Biochemist: The target is a GrpB family protein: MTNEWFDKPGGEPVELKEADPLWPLVAAEWSNRIQSAIVPTVARIEHVGSTSIPDLIAKPVLDLQVSVPDINDESAYRPGLESLGLVLRQREPDHRFFRPPAGEPRVVHIHVCEEGSAWEHDVLRFREKLRADPNLAAEYATLKSGLADRYSTDRLSYNNGKAQFISRVIAGE

The starting minibinder is: DDAERRLRDFLFDLARRMRRAGFSPEEMVERLGRLLRMGGFNFFDDDEDDDDAAYVDFVDRLIAEVVAAVMRSMLE

The two are predicted to dock like this:
């Protein structure tokens, strides 16, 4: 299992913003652009991440998940995504991460996964749990803020706290 | 470091549960890796860092160590 990294790390920090009712519309616009750019590949494109949860404070970076028939056939999606001005940042066995080049505004993050994969299922399950339960969504927002305050210079503790919450939610109670 | 110890404890707890449930070492590595990569997915909602690659490499190695240790400490 290998992780490959491309481009430079992103630029300046992005600040938390109150939920913006335009986020779903902008995500829908990105979804349409992506689907058109990767023809003839048929993909399931879903708005995911914190900006996909109603009324949840989030960094205004839209996350979109693109489920393709074969993740290893990068010719089926990579040129299309690159034509939209996105670059491959990270390649993992079951996930590809694309976003605007370093130095450009980080308005969108694109996560490519294989249709029917455990990755696809877990990401969508997490989103559906938070969408269905406003108290759980509020708990997540509070957790992220508390972790950011307490562990502002301790990335490992910050990420571990998030991973523990995600594990609990996906496991289902 | 306390952060590393807490992560190791969390991974050990999960790995032991997965072993009791009959998961193979390969399945344990895959599922734990996916969990931490999904944490990175929500981390990618956040800011990128110069150390992203080193962080991912560290986590992957830690998972491999934890799974190996859990398999070696099988019940006697």
């Amino acid at each position: 299992m290998t992780n490959e990294w491309f481009d430079k790390p992103g630029g300046e920090p992005v600040e938390l913003k109150e939920a913006d009712p335009l986020w779903p519309l902008v995500a829908a616009e990105w979804s349409n652009r992506i689907q058109s750019a990767i023809v003839p590949t048929v993909a399931r494109i879903e708005h995911v991440g914190s900006t996909s949860i109603p009324d949840l404070i989030a960094k205004p970076v839209l996350d979109l998940q693109v489920s393709v028939p074969d993740i290893n056939d990068e010719s089926a999606y990579r040129p299309g995504l690159e034509s939209l001005g996105l670059v491959l940042r990270q390649r993992e066995p079951d996930h590809r991460f694309f976003r605007p080049p370093a130095g450009e505004p980080r308005v969108v993050h694109i996560h490519v996964c294989e249709e029917g994969s455990a990755w696809e299922h877990d990401v969508l399950r997490f989103r559906e749990k938070l969408r269905a339960d406003p108290n759980l969504a509020a708990e997540y927002a509070t957790l992220k803020s508390g972790l950011a305050d307490r562990y502002s210079t301790d990335r490992l503790s910050y990420n571990n706290g998030k991973a523990q919450f995600i594990s609990r939610v996906i496991a289902g109670e | 470091d306390d952060a590393e110890r807490r992560l190791r404890d969390f991974l050990f707890d999960l790995a032991r549960r997965m072993r009791r449930a009959g998961f193979s070492p390969e399945e344990m590595v895959e599922r734990l890796g996916r969990l931490l990569r999904m944490g990175g997915f929500n981390f990618f909602d956040d800011d990128e860092d110069d150390d992203d690659a080193a962080y991912v490499d560290f986590v992957d190695r830690l998972i491999a160590e934890v799974v190996a240790a859990v398999m070696r400490s099988m019940l006697e």

Structural biologist: Structures and binding effects alike are computed, not measured, and may be mistaken.

Biochemist: What does F43P, in the binder's second helix, do?

Structural biologist: Predicted binding is reduced. Phe43 lies against target Arg155, whereas proline meets target Phe97 and the binder repositions. Losing the broad ring and straining the helix could both contribute. The starting design remains the current lead.

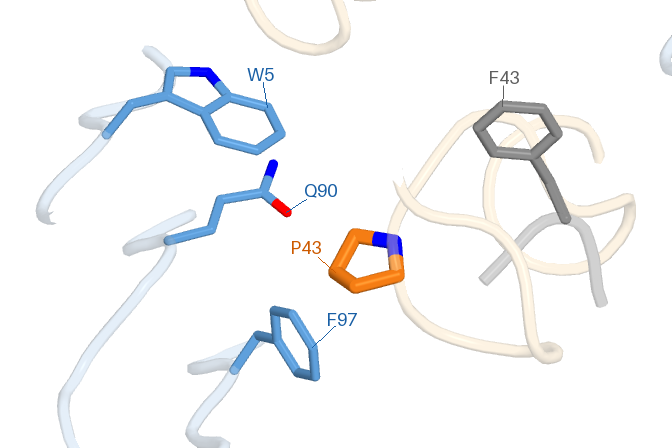
F43P near target Trp5, Gln90 and Phe97, with the old binder overlaid on the new pose (old side chain gray, new orange, target residues blue). Here and below, any dashes link polar atoms that lie close in one sampled model; the text counts only contacts that most of the models share.

Biochemist: And R34K/R37S, in the same helix?

Structural biologist: It is expected to hurt badly. Both arginines rest against target Trp119; Arg34 also pairs with target Asp122, and Arg37 with Glu92 and Asp94. The variant cannot be placed reliably. Serine gives up reach and charge at this acidic patch, but either substitution could be responsible.

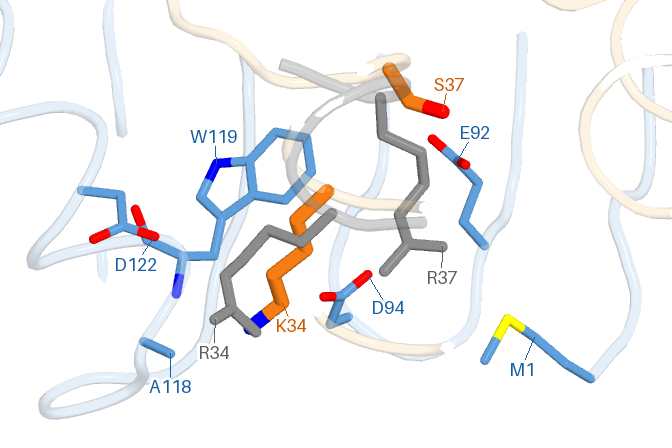
R34K/R37S overlaid on the earlier pose, near target Glu92, Asp94, Trp119 and Asp122.

Biochemist: How about R37L/V56P?

Structural biologist: Predicted binding is greatly reduced, with no dependable arrangement. Leucine cannot form Arg37's salt bridges. Val56 touches target Asn3 and Trp5, and proline there may also distort the binder's third helix.

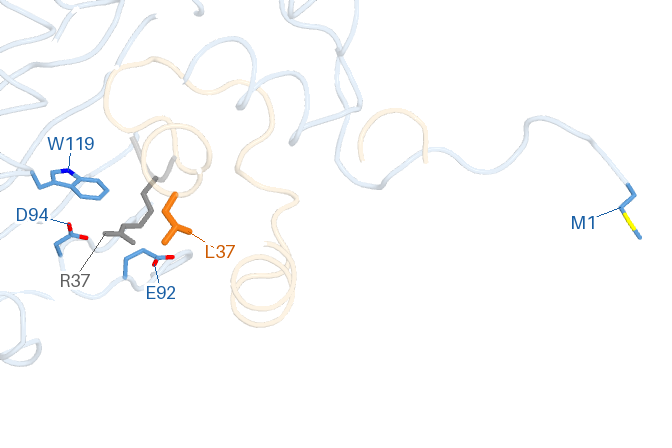
R37L near target Glu92, Asp94 and Trp119.

Biochemist: What happens with R34Y/D60P?

Structural biologist: The model finds it far less likely to bind and offers no trustworthy complex. Tyrosine cannot keep the salt bridge to target Asp122, while proline removes Asp60's hydrogen-bonding side chain from target Asn3 and may kink the third helix. The effects cannot be separated.

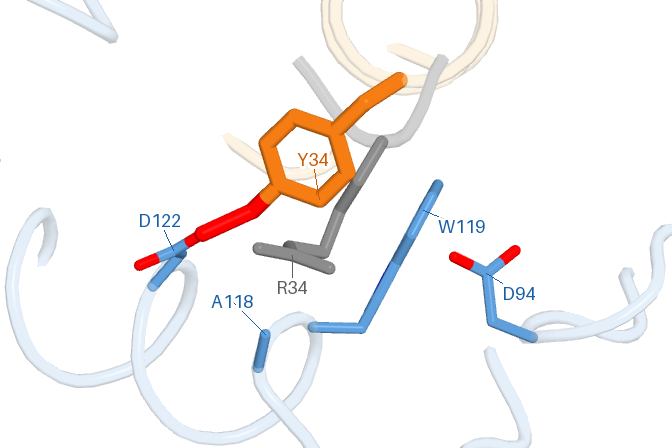
R34Y near target Ala118, Trp119 and Asp122.

Biochemist: What about E4G, in the first helix?

Structural biologist: Predicted binding is improved, making this the current lead. Glutamate and glycine both merely graze target Leu156. Binder Leu36 gains contact with target Ala163, so the benefit may be indirect; the local contacts don't explain it.

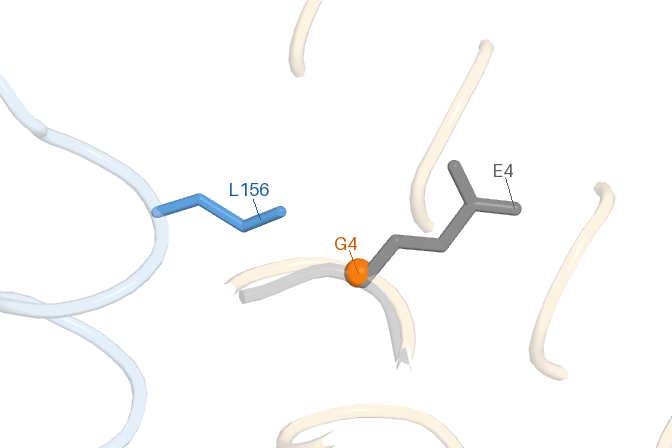
E4G beside target Leu156.

Biochemist: How does R34I/A64E fare?

Structural biologist: It is predicted to strengthen binding, and both substitutions are kept. Ile34 still lies against target Ala118 and Trp119, a surface suited to a nonpolar side chain, despite losing the Asp122 salt bridge. Binder Arg31 now reaches Ala118 and Met38 reaches target Phe126, although Leu7 leaves target Leu156. Position 64 makes no lasting contact either way, but could still contribute.

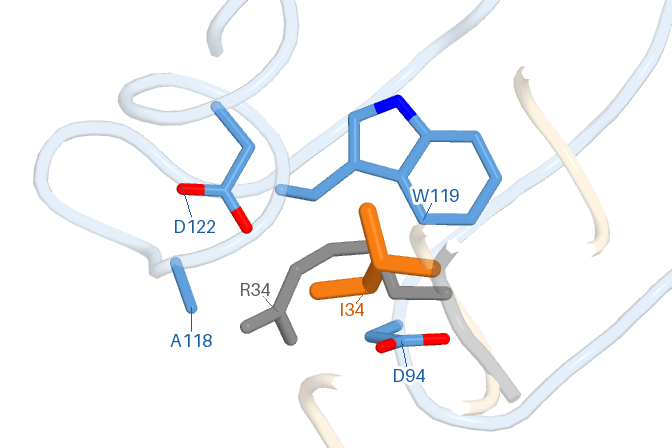
R34I near target Ala118, Trp119 and Asp122.

Biochemist: And L7I/E48T, in the first helix and the acidic loop?

Structural biologist: Predicted binding is sharply reduced. Ile7 keeps target Asn160 and adds Leu156, while Thr48 forms a backbone hydrogen bond to target Arg89, where glutamate had only skimmed Arg106 and Arg155. But the binder moves: Ala53 and Val56 leave target Trp5, and Leu35 leaves Ala163. Those losses may outweigh the gains, including new salt bridges nearby.

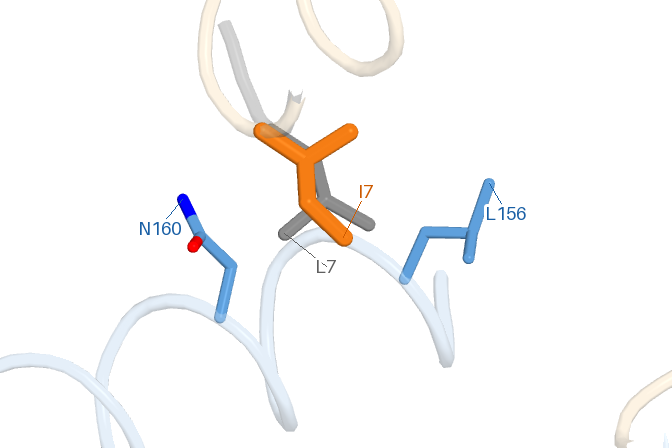
L7I beside target Leu156 and Asn160.

Biochemist: What comes of R31I/D46M?

Structural biologist: The pair is expected to hurt severely, and the model cannot settle on a placement. Arg31 supplies a salt bridge to target Asp122 in the current lead, which isoleucine cannot. Asp46 only brushes target Lys59, but methionine removes a negative charge from basic surroundings. Either loss might matter.

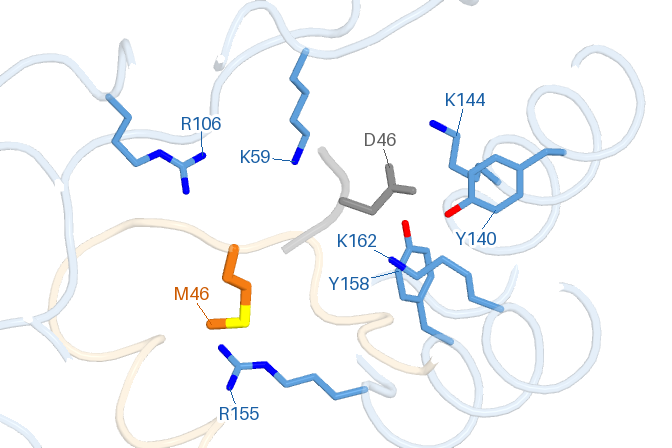
D46M overlaid on the earlier pose, near target Lys59, Arg106 and Lys162.

Biochemist: What does the step to E30D/Y55F give?

Structural biologist: It is predicted to weaken binding. Shortening Glu30 withdraws a negative charge from beside target Asp94, which ought to be welcome. Phe55 keeps target Arg155 and Leu156 but lacks the hydroxyl for a hydrogen bond to Asn159, and the binder slips, pulling Ala53 and Val56 off target Trp5. That hydroxyl may help position the helix, though it is not tested alone.

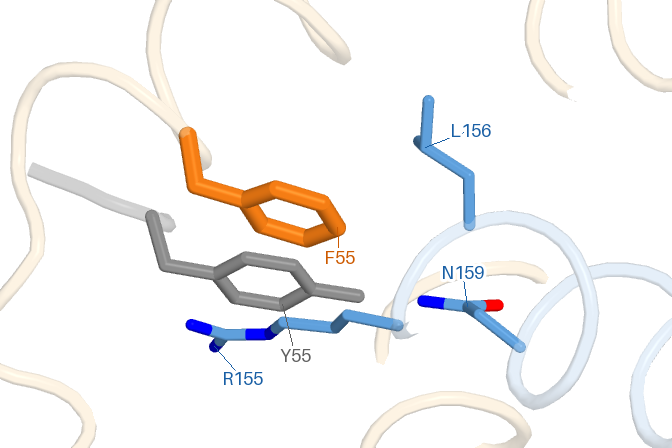
Y55F near target Arg155, Leu156 and Asn159.

Biochemist: How about R6H/I34L/D47S?

Structural biologist: By the model, it is much less likely to bind, with no credible bound structure. Histidine may fall short of Arg6's hydrogen bond to target Ser157, leucine presents a different shape to Ala118 and Trp119, and serine removes a charge loosely adjoining Lys59. No single culprit emerges.

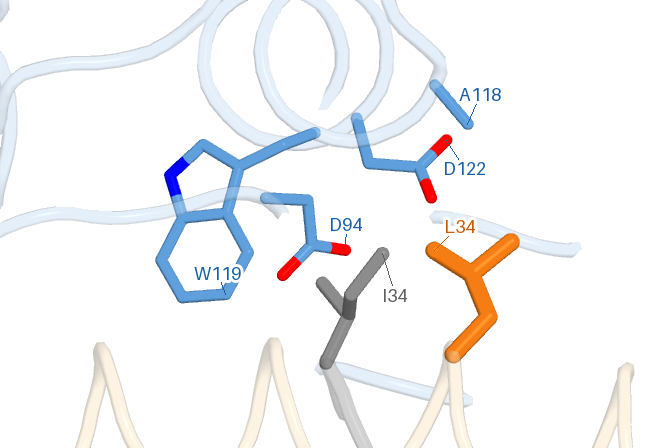
I34L near target Ala118, Trp119 and Asp122.

Biochemist: And L36M/D49E/A53R?

Structural biologist: This is expected to help and becomes the current lead, though the substituted residues explain little. Position 36 still just grazes target Ala163. Glu49 surrenders aspartate's bonds to target Gly10, Arg99 and Arg106, and only brushes Arg89; Arg53 loses alanine's contact with Trp5. The gain may come from new salt bridges elsewhere: binder Asp47 to Arg106, and Asp52 to Arg89 and Arg155.

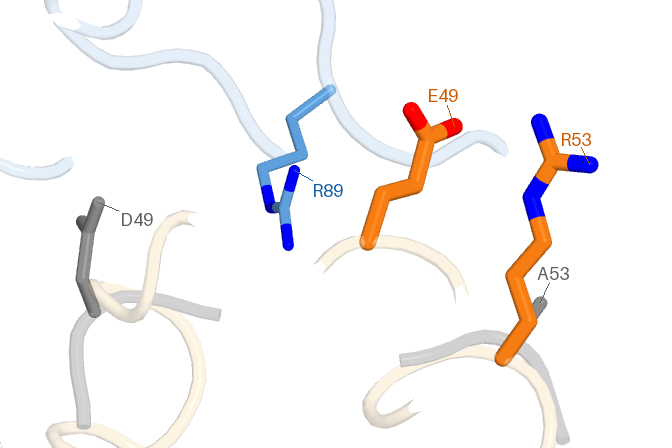
D49E/A53R near target Arg89, with the old binder overlaid on the new pose.

Biochemist: What about D47Q/D51Q, both in the loop?

Structural biologist: Predicted binding is essentially unchanged, so the current lead stays. Gln47 trades salt bridges with target Arg99 and Arg106 for contact with Pro13, and position 51 remains at the fringe of Arg155. New contacts from binder Leu7 to target Leu156 and Glu49 to Pro9 may compensate.

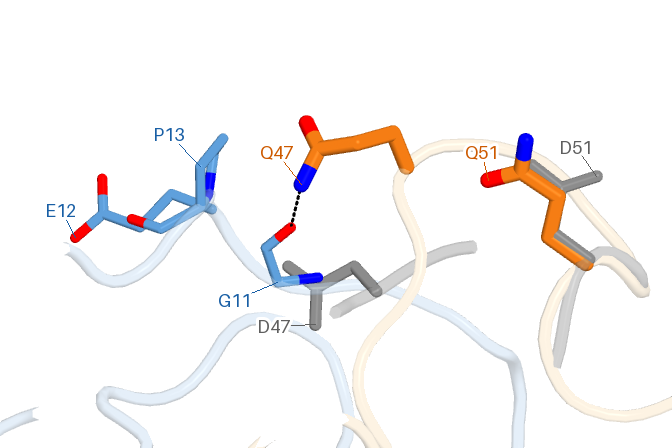
D47Q/D51Q near target Gly11, Glu12 and Pro13, with the old binder overlaid on the new pose.

Biochemist: And E48L, in that same loop?

Structural biologist: The model rates it about as likely to bind, and it is not kept. Glu48 touches target Pro9, while leucine finds no regular partner; binder Asp60 and Glu64 pick up target Met1. The glutamate appears dispensable here.

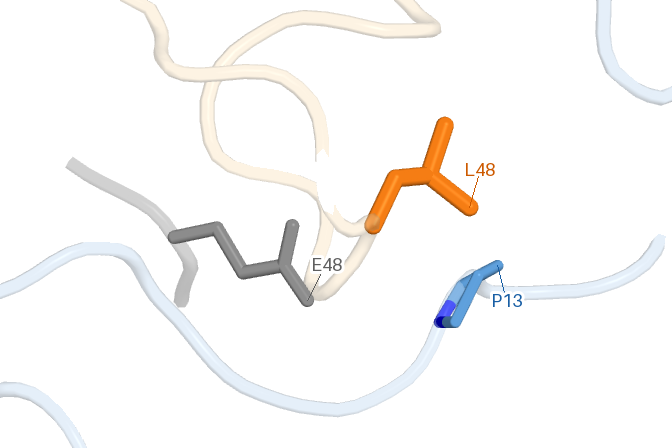
E48L near target Pro13, with the old binder overlaid on the new pose.

Biochemist: What does G39A/L75N do?

Structural biologist: Predicted binding is improved, and both carry forward. Ala39 preserves glycine's backbone hydrogen bond to target Lys162 and nestles against Asn159, Lys162 and Ala163. Its methyl plausibly fills a small gap and steadies the helix. Binder Asp46 gains salt bridges to target Lys59 and Arg106, as Asp47 releases the latter. Position 75 stays off the interface, though its share is unknown.

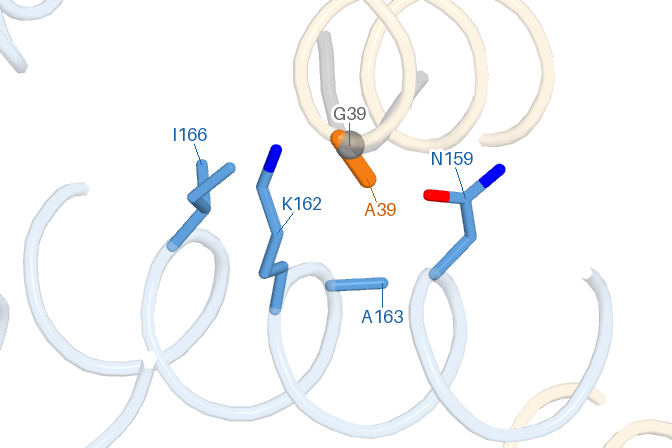
G39A among target Asn159, Lys162, Ala163 and Ile166.

Biochemist: How does F10Q/A39W/D52Q fare?

Structural biologist: It is predicted to weaken binding greatly, leaving no convincing complex. Tryptophan probably overfills the space that suits alanine. But the variant also removes Phe10's ring from target Ala163 and Gln164, and the charge pairing Asp52 with Arg89 and Arg155, so the blame cannot be assigned.

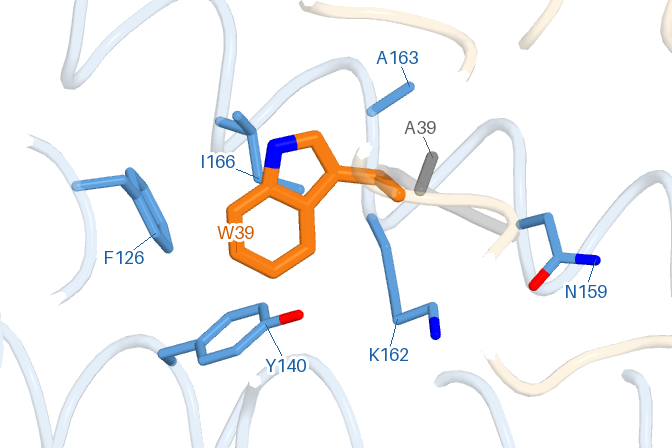
A39W among target Phe126, Asn159, Lys162, Ala163 and Ile166.

Biochemist: Which design is best overall?

Structural biologist: The one carrying E4G/R34I/L36M/G39A/D49E/A53R/A64E/L75N. Its predicted binding is greatly improved over the start, and its interface is modelled with confidence: DDAGRRLRDFLFDLARRMRRAGFSPEEMVERLGILMRMAGFNFFDDDEEDDDRAYVDFVDRLIEEVVAAVMRSMNE

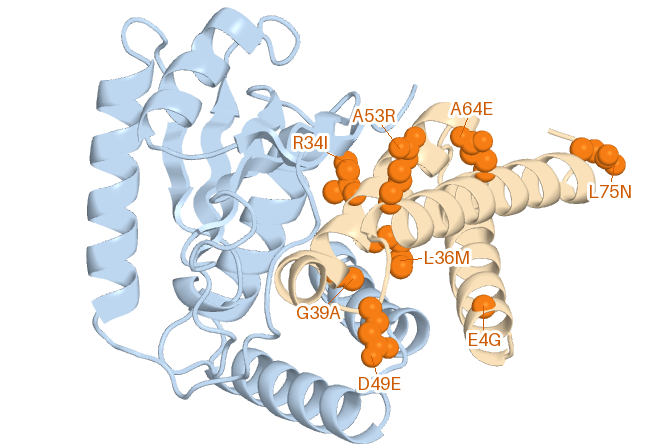
The final complex, target pale blue and binder pale orange, with side chains that differ from the start as orange spheres.

Biochemist: What does this target want from a binder?

Structural biologist: The predictions favor a nonpolar face on the second helix: Ile34 against target Ala118 and Trp119, Leu35 and Met38 against the patch around Ile166, a small alanine at 39, and aromatic rings at 41 and 43 beside His111 and Arg155, respectively. Phe10 and Tyr55 flank this face, the tyrosine hydrogen bonding to target Asn159, while Val56 rests on Trp5.

They also favor complementary charges: binder Arg31 and Arg37 for target Asp122 and Glu92, and aspartates at 45, 46 and 52 for target Lys59, Arg89, Arg99, Arg106 and Arg155. Loop positions 47, 48 and 51 tolerate some neutral replacements.

They disfavor proline in the interface helices, bulk at 39, stripping the charge from 31, 37 or 52, and changes that pull the third helix off Trp5. Most of these warnings rest on combined substitutions, so each remains an inference.